The target was methylmalonyl-CoA epimerase from Desulfosporosinus.

Target sequence: MDLQLKLDHLGIAVKNLDEAISVYLGLGLSCSQVETIPEQKVRTATLPLGDTNLELLEPMEDDSPVGKFLASRGGGIHHLALQVANIEEKLLELENSGLRLIDKIPRNGLGGSRVAFIHPQSTFNTLIELVQRRGQV

Starting minibinder, 83 residues: MKEKEYENGVPLAFEVNEDIGLWVLRRNYKGENGEKRVSLAFWDDDGDVYEVIIPEEKEKEFLEKLKKMTKEEAKKFLEEKEN

This is the structural model for those sequences.
Amino acid sequence: MDLQLKLDHLGIAVKNLDEAISVYLGLGLSCSQVETIPEQKVRTATLPLGDTNLELLEPMEDDSPVGKFLASRGGGIHHLALQVANIEEKLLELENSGLRLIDKIPRNGLGGSRVAFIHPQSTFNTLIELVQRRGQV
Amino acid sequence: MKEKEYENGVPLAFEVNEDIGLWVLRRNYKGENGEKRVSLAFWDDDGDVYEVIIPEEKEKEFLEKLKKMTKEEAKKFLEEKEN
Repeated sequence: MDLQLKLDHLGIAVKNLDEAISVYLGLGLSCSQVETIPEQKVRTATLPLGDTNLELLEPMEDDSPVGKFLASRGGGIHHLALQVANIEEKLLELENSGLRLIDKIPRNGLGGSRVAFIHPQSTFNTLIELVQRRGQV
Repeated sequence: MKEKEYENGVPLAFEVNEDIGLWVLRRNYKGENGEKRVSLAFWDDDGDVYEVIIPEEKEKEFLEKLKKMTKEEAKKFLEEKEN
């Protein structure tokens, strides 16, 4: 059984979204969407890069999840997401190999995806999300 | 269809208690009756995970309690509250 990993996206916490977008545009990326998510108190920008996306995350206020992340880490990569073909099989494989999981059972994600997080202790303090994209209809 | 929808962007992680290295992965979702709830999956460097699901309006008080706890107190507290 072949499990093909792809980088699905990187979430990057930034203090100022407009400034960050300008920097990445200057590197040669484009910006396909800017969105405000009031319930998470975050503004986001999606910057396509090949078959993946960079997702910039700006807090709307200091007392927000991204704001609190910035307070402790200063900025940078918040998480990365690896696209997997079969999330249940991957979770079992990782657990059998001794990795710790935040989610032992997949959760529903955006767009009908299924997601689960690996415990950062197992990945050198890198927050890694597994995402199984919904099959094509 | 009554379903629990994962709402609003991406799950977001942050540090809750620096002194004991406690972190949380916060996820929004909505119950069947439209109530706003949050899923809080807590971890530290010991590799354990404790998940609680609580009403959104109780989140701040819950987190403030954890900011003031020792490691042993936090583990006992989270074990008692885990769903």

All structures and outcomes described here are model predictions, untested by experiment.

The first variant carried the swap W43F in the binder's third strand, where the tryptophan rested against target residues I102, H119 and P120. It outperformed the starting design in silico and became the incumbent, the design on which further swaps were made. Phenylalanine kept the same partners, so the contacts alone did not explain the gain. A smaller aromatic ring may have fitted this largely nonpolar patch more comfortably.

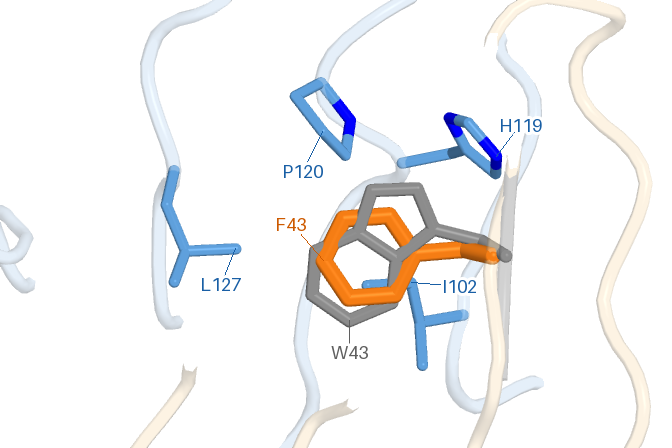
W43F beside target residues I102, H119, P120 and L127, with the old side chain in gray, the new one in orange and the target's residues in blue. Only one of the repeated predictions is pictured each time, with dashes for its possible hydrogen bonds; the discussion ignores those that don't recur across predictions.

D44Y changed the next binder residue, an aspartate whose backbone formed a hydrogen bond with target H119. The swap was predicted to weaken binding and was dropped. Tyrosine preserved that bond but found no partner on the target for its ring, and binder D48 lost its own backbone bond to H119. The bulky side chain may have disturbed the turn between the third and fourth strands.

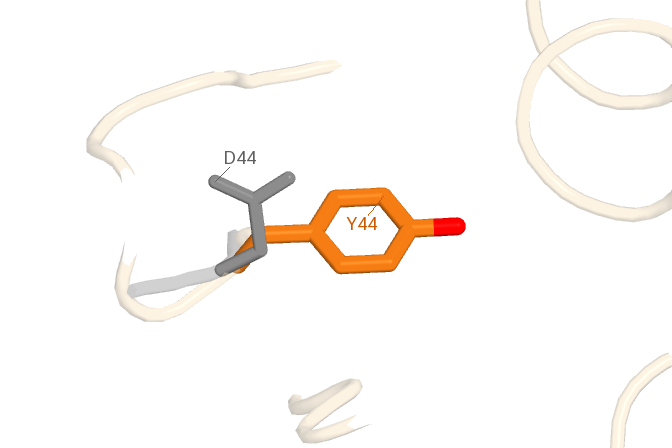
D44Y, with no target residue near enough to be drawn.

Also in the third strand, A41V replaced an alanine that only grazed target I102. This variant underperformed the incumbent in silico, and alanine stayed. Valine made fuller contact with I102, and binder Y6 gained contact with target R107. The added packing thus brought no net benefit, possibly because a branched side chain crowded a surface already shared by binder F43 and V49.

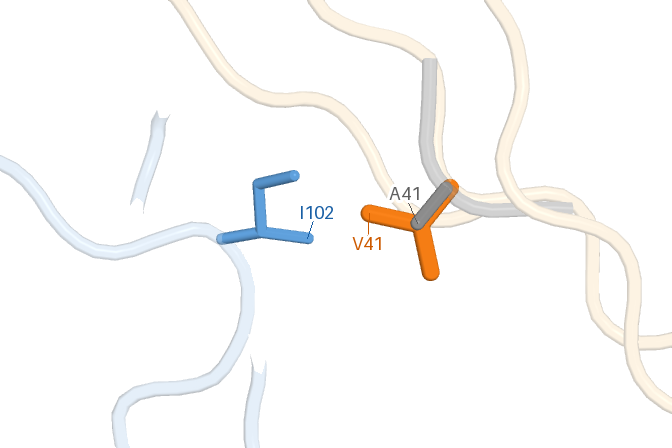
A41V next to target I102.

L12N put a polar amide in the first strand, where leucine lay against target Q40, P65 and V66. Predicted binding weakened sharply, and the swap was rejected. Asparagine held on to P65 alone. Nearby binder contacts rearranged, with V10 reaching target I37 and V42, and P11 trading target F117 for L57. The shorter, polar side chain probably could not replace leucine's hydrophobic packing.

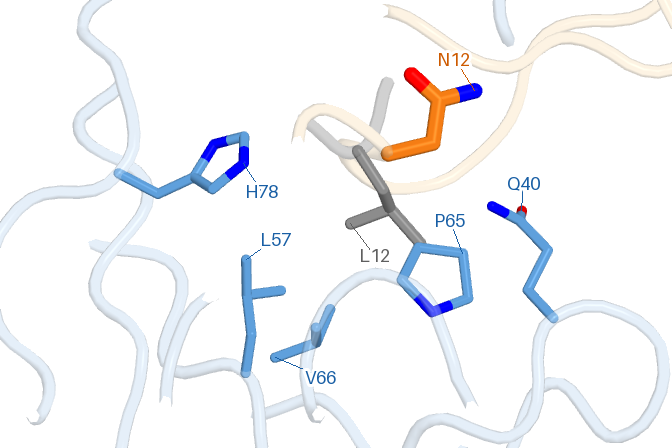
L12N among target residues Q40, L57, P65, V66 and H78.

L12K exchanged the same leucine, with its contacts to target Q40, P65 and V66, for a longer, positively charged residue. The variant underperformed by a wide margin in silico, so leucine was retained. Lysine merely brushed target P65 and H78. Together with the asparagine result, this suggested a site that needs a nonpolar side chain and offers little compensation for stripping water from a polar one.

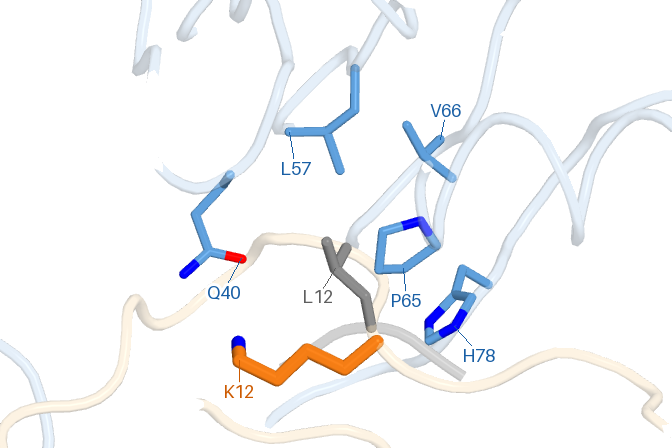
L12K with target residues Q40, L57, P65, V66 and H78.

In the fourth strand, D48E lengthened an aspartate whose backbone was hydrogen-bonded to target H119. Predicted binding was essentially unchanged, and the incumbent stood. Glutamate kept the bond and formed a salt bridge with target R100. Aspartate had made that bridge in the starting design, so either acid seemed able to reach the arginine.

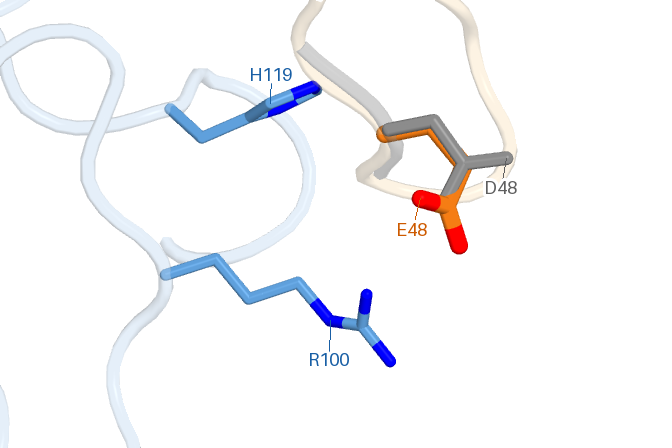
D48E alongside target R100 and H119.

V49L enlarged the adjacent binder valine, which sat against target I102. The swap was predicted to weaken binding greatly and was not kept. Leucine still touched I102, but the backbone bond from binder D48 to target H119 disappeared. Valine is compact and well suited to strands, and the longer leucine may have pushed this edge of the sheet out of position despite its similar chemistry.

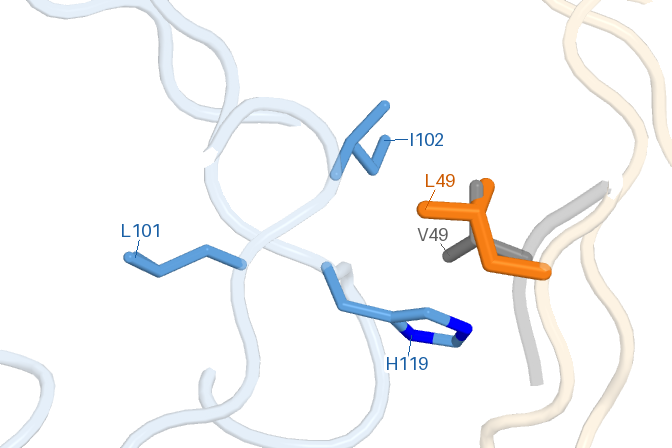
V49L near target residues L101, I102 and H119.

Further along that strand, E51D shortened a glutamate that formed a salt bridge with target R107. The variant performed on a par with the incumbent in silico and was not adopted. Aspartate maintained the bridge, and binder S39 gained a hydrogen bond to the same arginine. Side-chain length appeared to matter little here with the charge preserved.

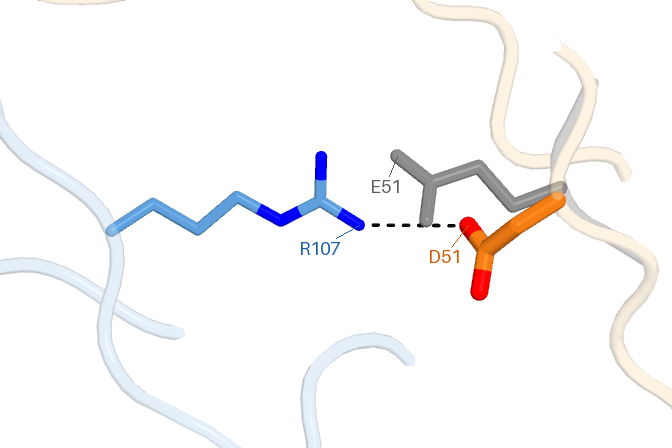
E51D and target R107.

L25H introduced a polar ring into the second strand, in place of a leucine that contacted target F117. It underperformed severely in silico and was discarded. The variant could not be placed reliably on the target, so no new contacts could be assigned. One plausible reading was that histidine made a poor substitute for an aliphatic side chain against the nonpolar ring of F117.

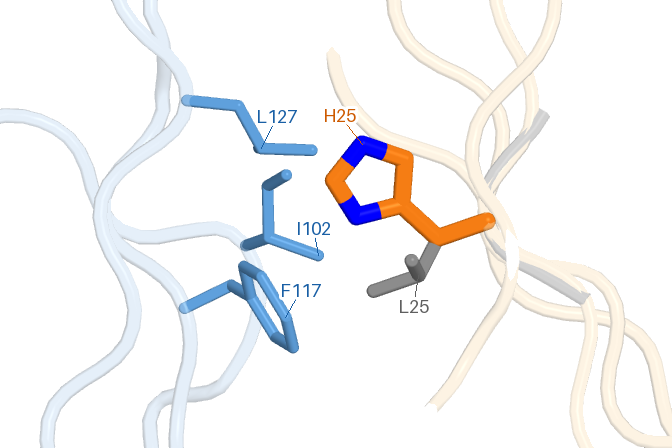
L25H, with the variant superimposed on the earlier design's pose, beside target I102, F117 and L127.

G47Q added a side chain at the start of the fourth strand, where glycine made a backbone hydrogen bond to target R100. Binding was predicted to weaken, and glycine remained. Glutamine lay against target R100, H119 and Q121, but the bond to R100 was lost, as was the one from binder D48 to H119. Glycine adopts backbone shapes that other residues disfavor, and the turn probably relied on that freedom.

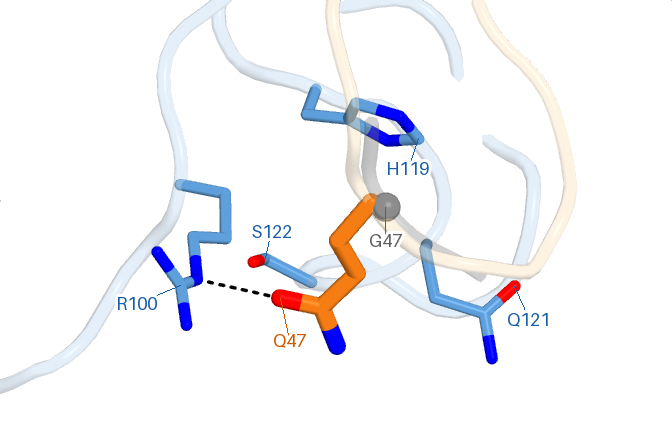
G47Q amid target residues R100, H119, Q121 and S122.

In the first strand, A13Q replaced an alanine joined to target H78 by a backbone hydrogen bond. The swap made no appreciable difference to predicted binding and was not carried forward. Glutamine kept that bond, added another to the backbone of H78, and nestled against target F69, H78 and L127. Binder L25, R26 and V49 also picked up contacts with target I102, P65 and H119, respectively. The cost of immobilizing and partly burying a flexible polar side chain may have offset these additions.

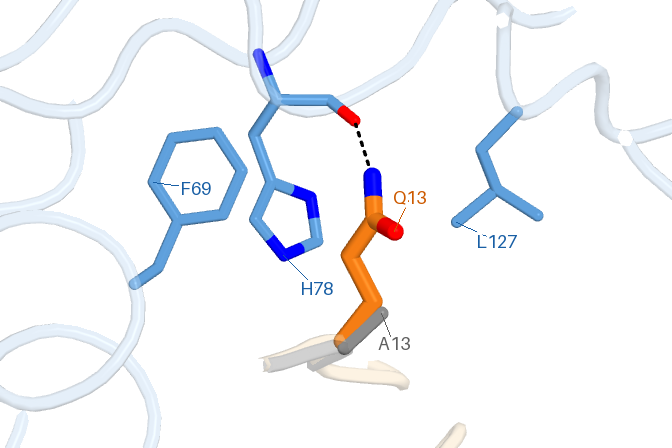
A13Q with target residues F69, H78 and L127.

K60M removed a positive charge from the binder's first helix, where lysine made only glancing contact with target D63. In silico the variant was level with the incumbent, which was kept. Methionine's contact with D63 was just as marginal, suggesting that this peripheral position contributed little in that design.

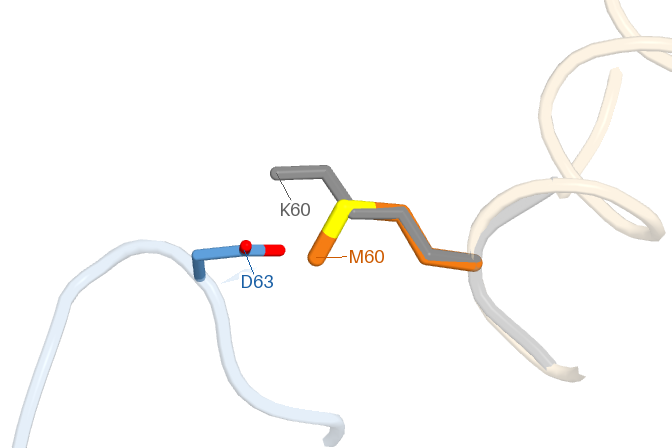
K60M near target D63.

P11A altered the loop leading into the first strand, at a proline that leaned on target F117. The swap was predicted to strengthen binding, and it joined W43F in the new incumbent. Alanine retained the F117 contact, while neighboring binder V10 gained one with target L110. Removing the proline ring may have freed the loop to settle more closely against the target.

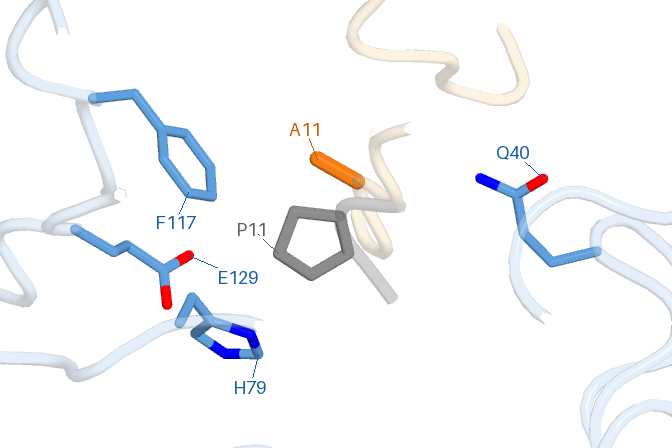
P11A among target residues Q40, H79, F117 and E129.

L25Y placed a large aromatic residue at the second-strand leucine that touched target F117. This variant heavily underperformed the new incumbent in silico and was set aside. Tyrosine reached target I102 and L127 as well as F117, but binder V10 lost its packing against target Q40. As with histidine, a flat ring bearing a polar group apparently did not suit the space that leucine occupied, even though this ring touched more of the target.

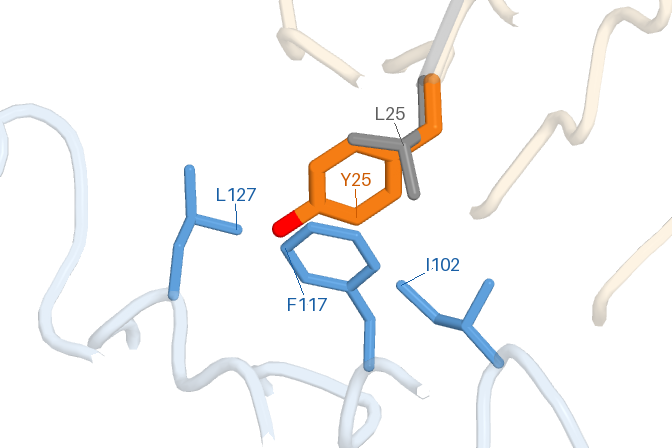
L25Y beside target I102, F117 and L127.

F14M substituted a flexible side chain for a first-strand ring that lay across target P65, K68 and F69. Predicted binding stayed about the same, and phenylalanine was left in place. Methionine contacted P65 and K68 but not F69, while binder L12 gained contact with target H78. An aromatic ring seemed dispensable when another sizable nonpolar group took its place.

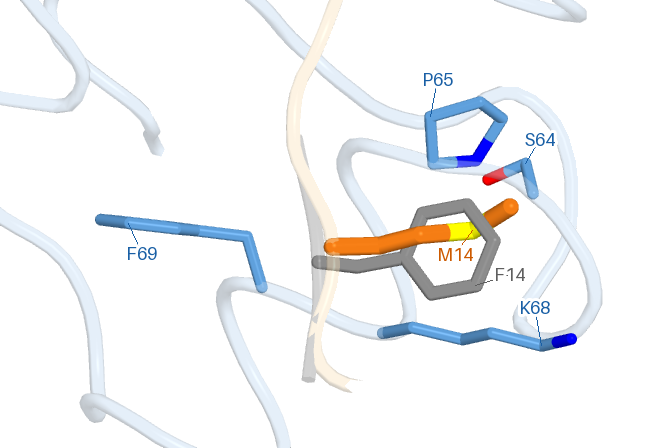
F14M with target residues S64, P65, K68 and F69.

F43G removed the third-strand side chain that covered target I102, H119 and P120. A large weakening of binding was predicted, and the incumbent kept its phenylalanine. Glycine offered only a backbone hydrogen bond to H119, and binder G47 lost its bond to target R100. Set beside the tryptophan comparison, this implied that the patch needed substantial hydrophobic cover, with phenylalanine the best fit of those tried.

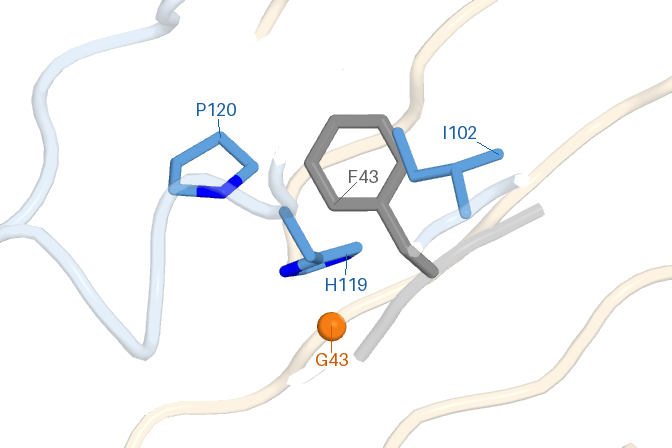
F43G next to target I102, H119 and P120.

E15P placed a proline in the first strand, where glutamate had only skimmed target S72. The variant outperformed the incumbent in silico and replaced it. Proline fitted against target K68 and S72, and binder E18 gained a hydrogen bond to S72. The compact ring probably supplied a packing surface for the target helix while holding the binder's backbone in a suitable shape.

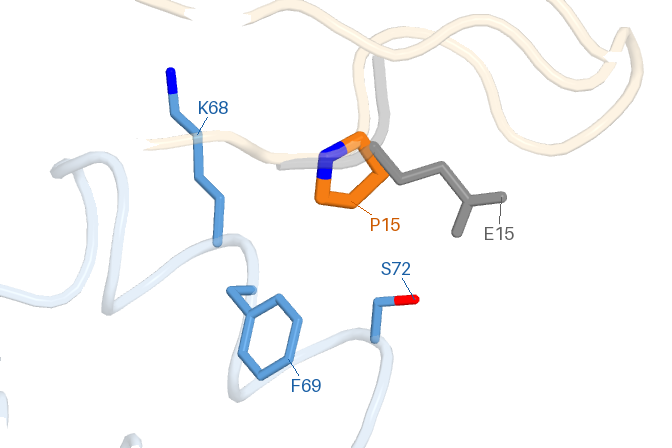
E15P alongside target residues K68, F69 and S72.

The best design overall combined W43F, P11A and E15P. It far outperformed the starting design in silico, and its interface was predicted with confidence.

Final sequence: MKEKEYENGVALAFPVNEDIGLWVLRRNYKGENGEKRVSLAFFDDDGDVYEVIIPEEKEKEFLEKLKKMTKEEAKKFLEEKEN

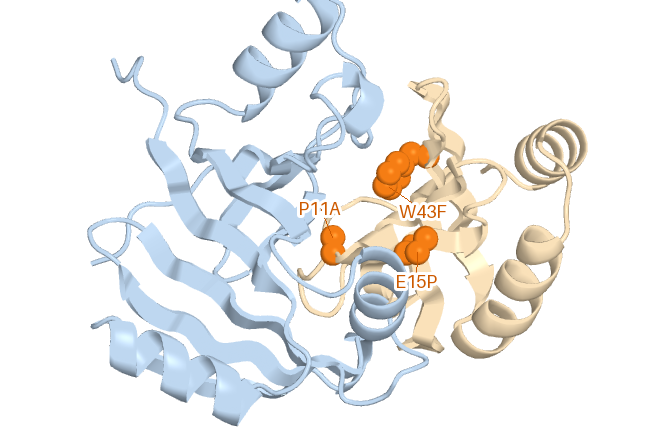
The whole final complex, with the target in pale blue, the binder in pale orange and the side chains changed by P11A, E15P and W43F as orange spheres.

Taken together, the predictions favored a binder anchored by closely fitted nonpolar side chains: leucine at position 12 against target P65 and V66, leucine at 25 against target F117, phenylalanine at 43 over target I102, H119 and P120, and valine at 49 against I102. Around these, they preferred alanine at binder positions 11 and 41, proline at 15, aspartate at 44 and glycine at 47. Backbone hydrogen bonds to target R100 and H119 appeared worth protecting, since every variant that lost one underperformed in silico. Either acid served at binder positions 48 and 51, opposite target R100 and R107, and positions 13, 14 and 60 tolerated the swaps tried.

The predictions disfavored polar or charged residues at binder position 12, rings with polar groups at 25, loss of the side chain at 43, and added bulk at 41, 44, 47 or 49. For this target, they rewarded a good fit at the hydrophobic anchors and an undisturbed turn more consistently than extra contacts.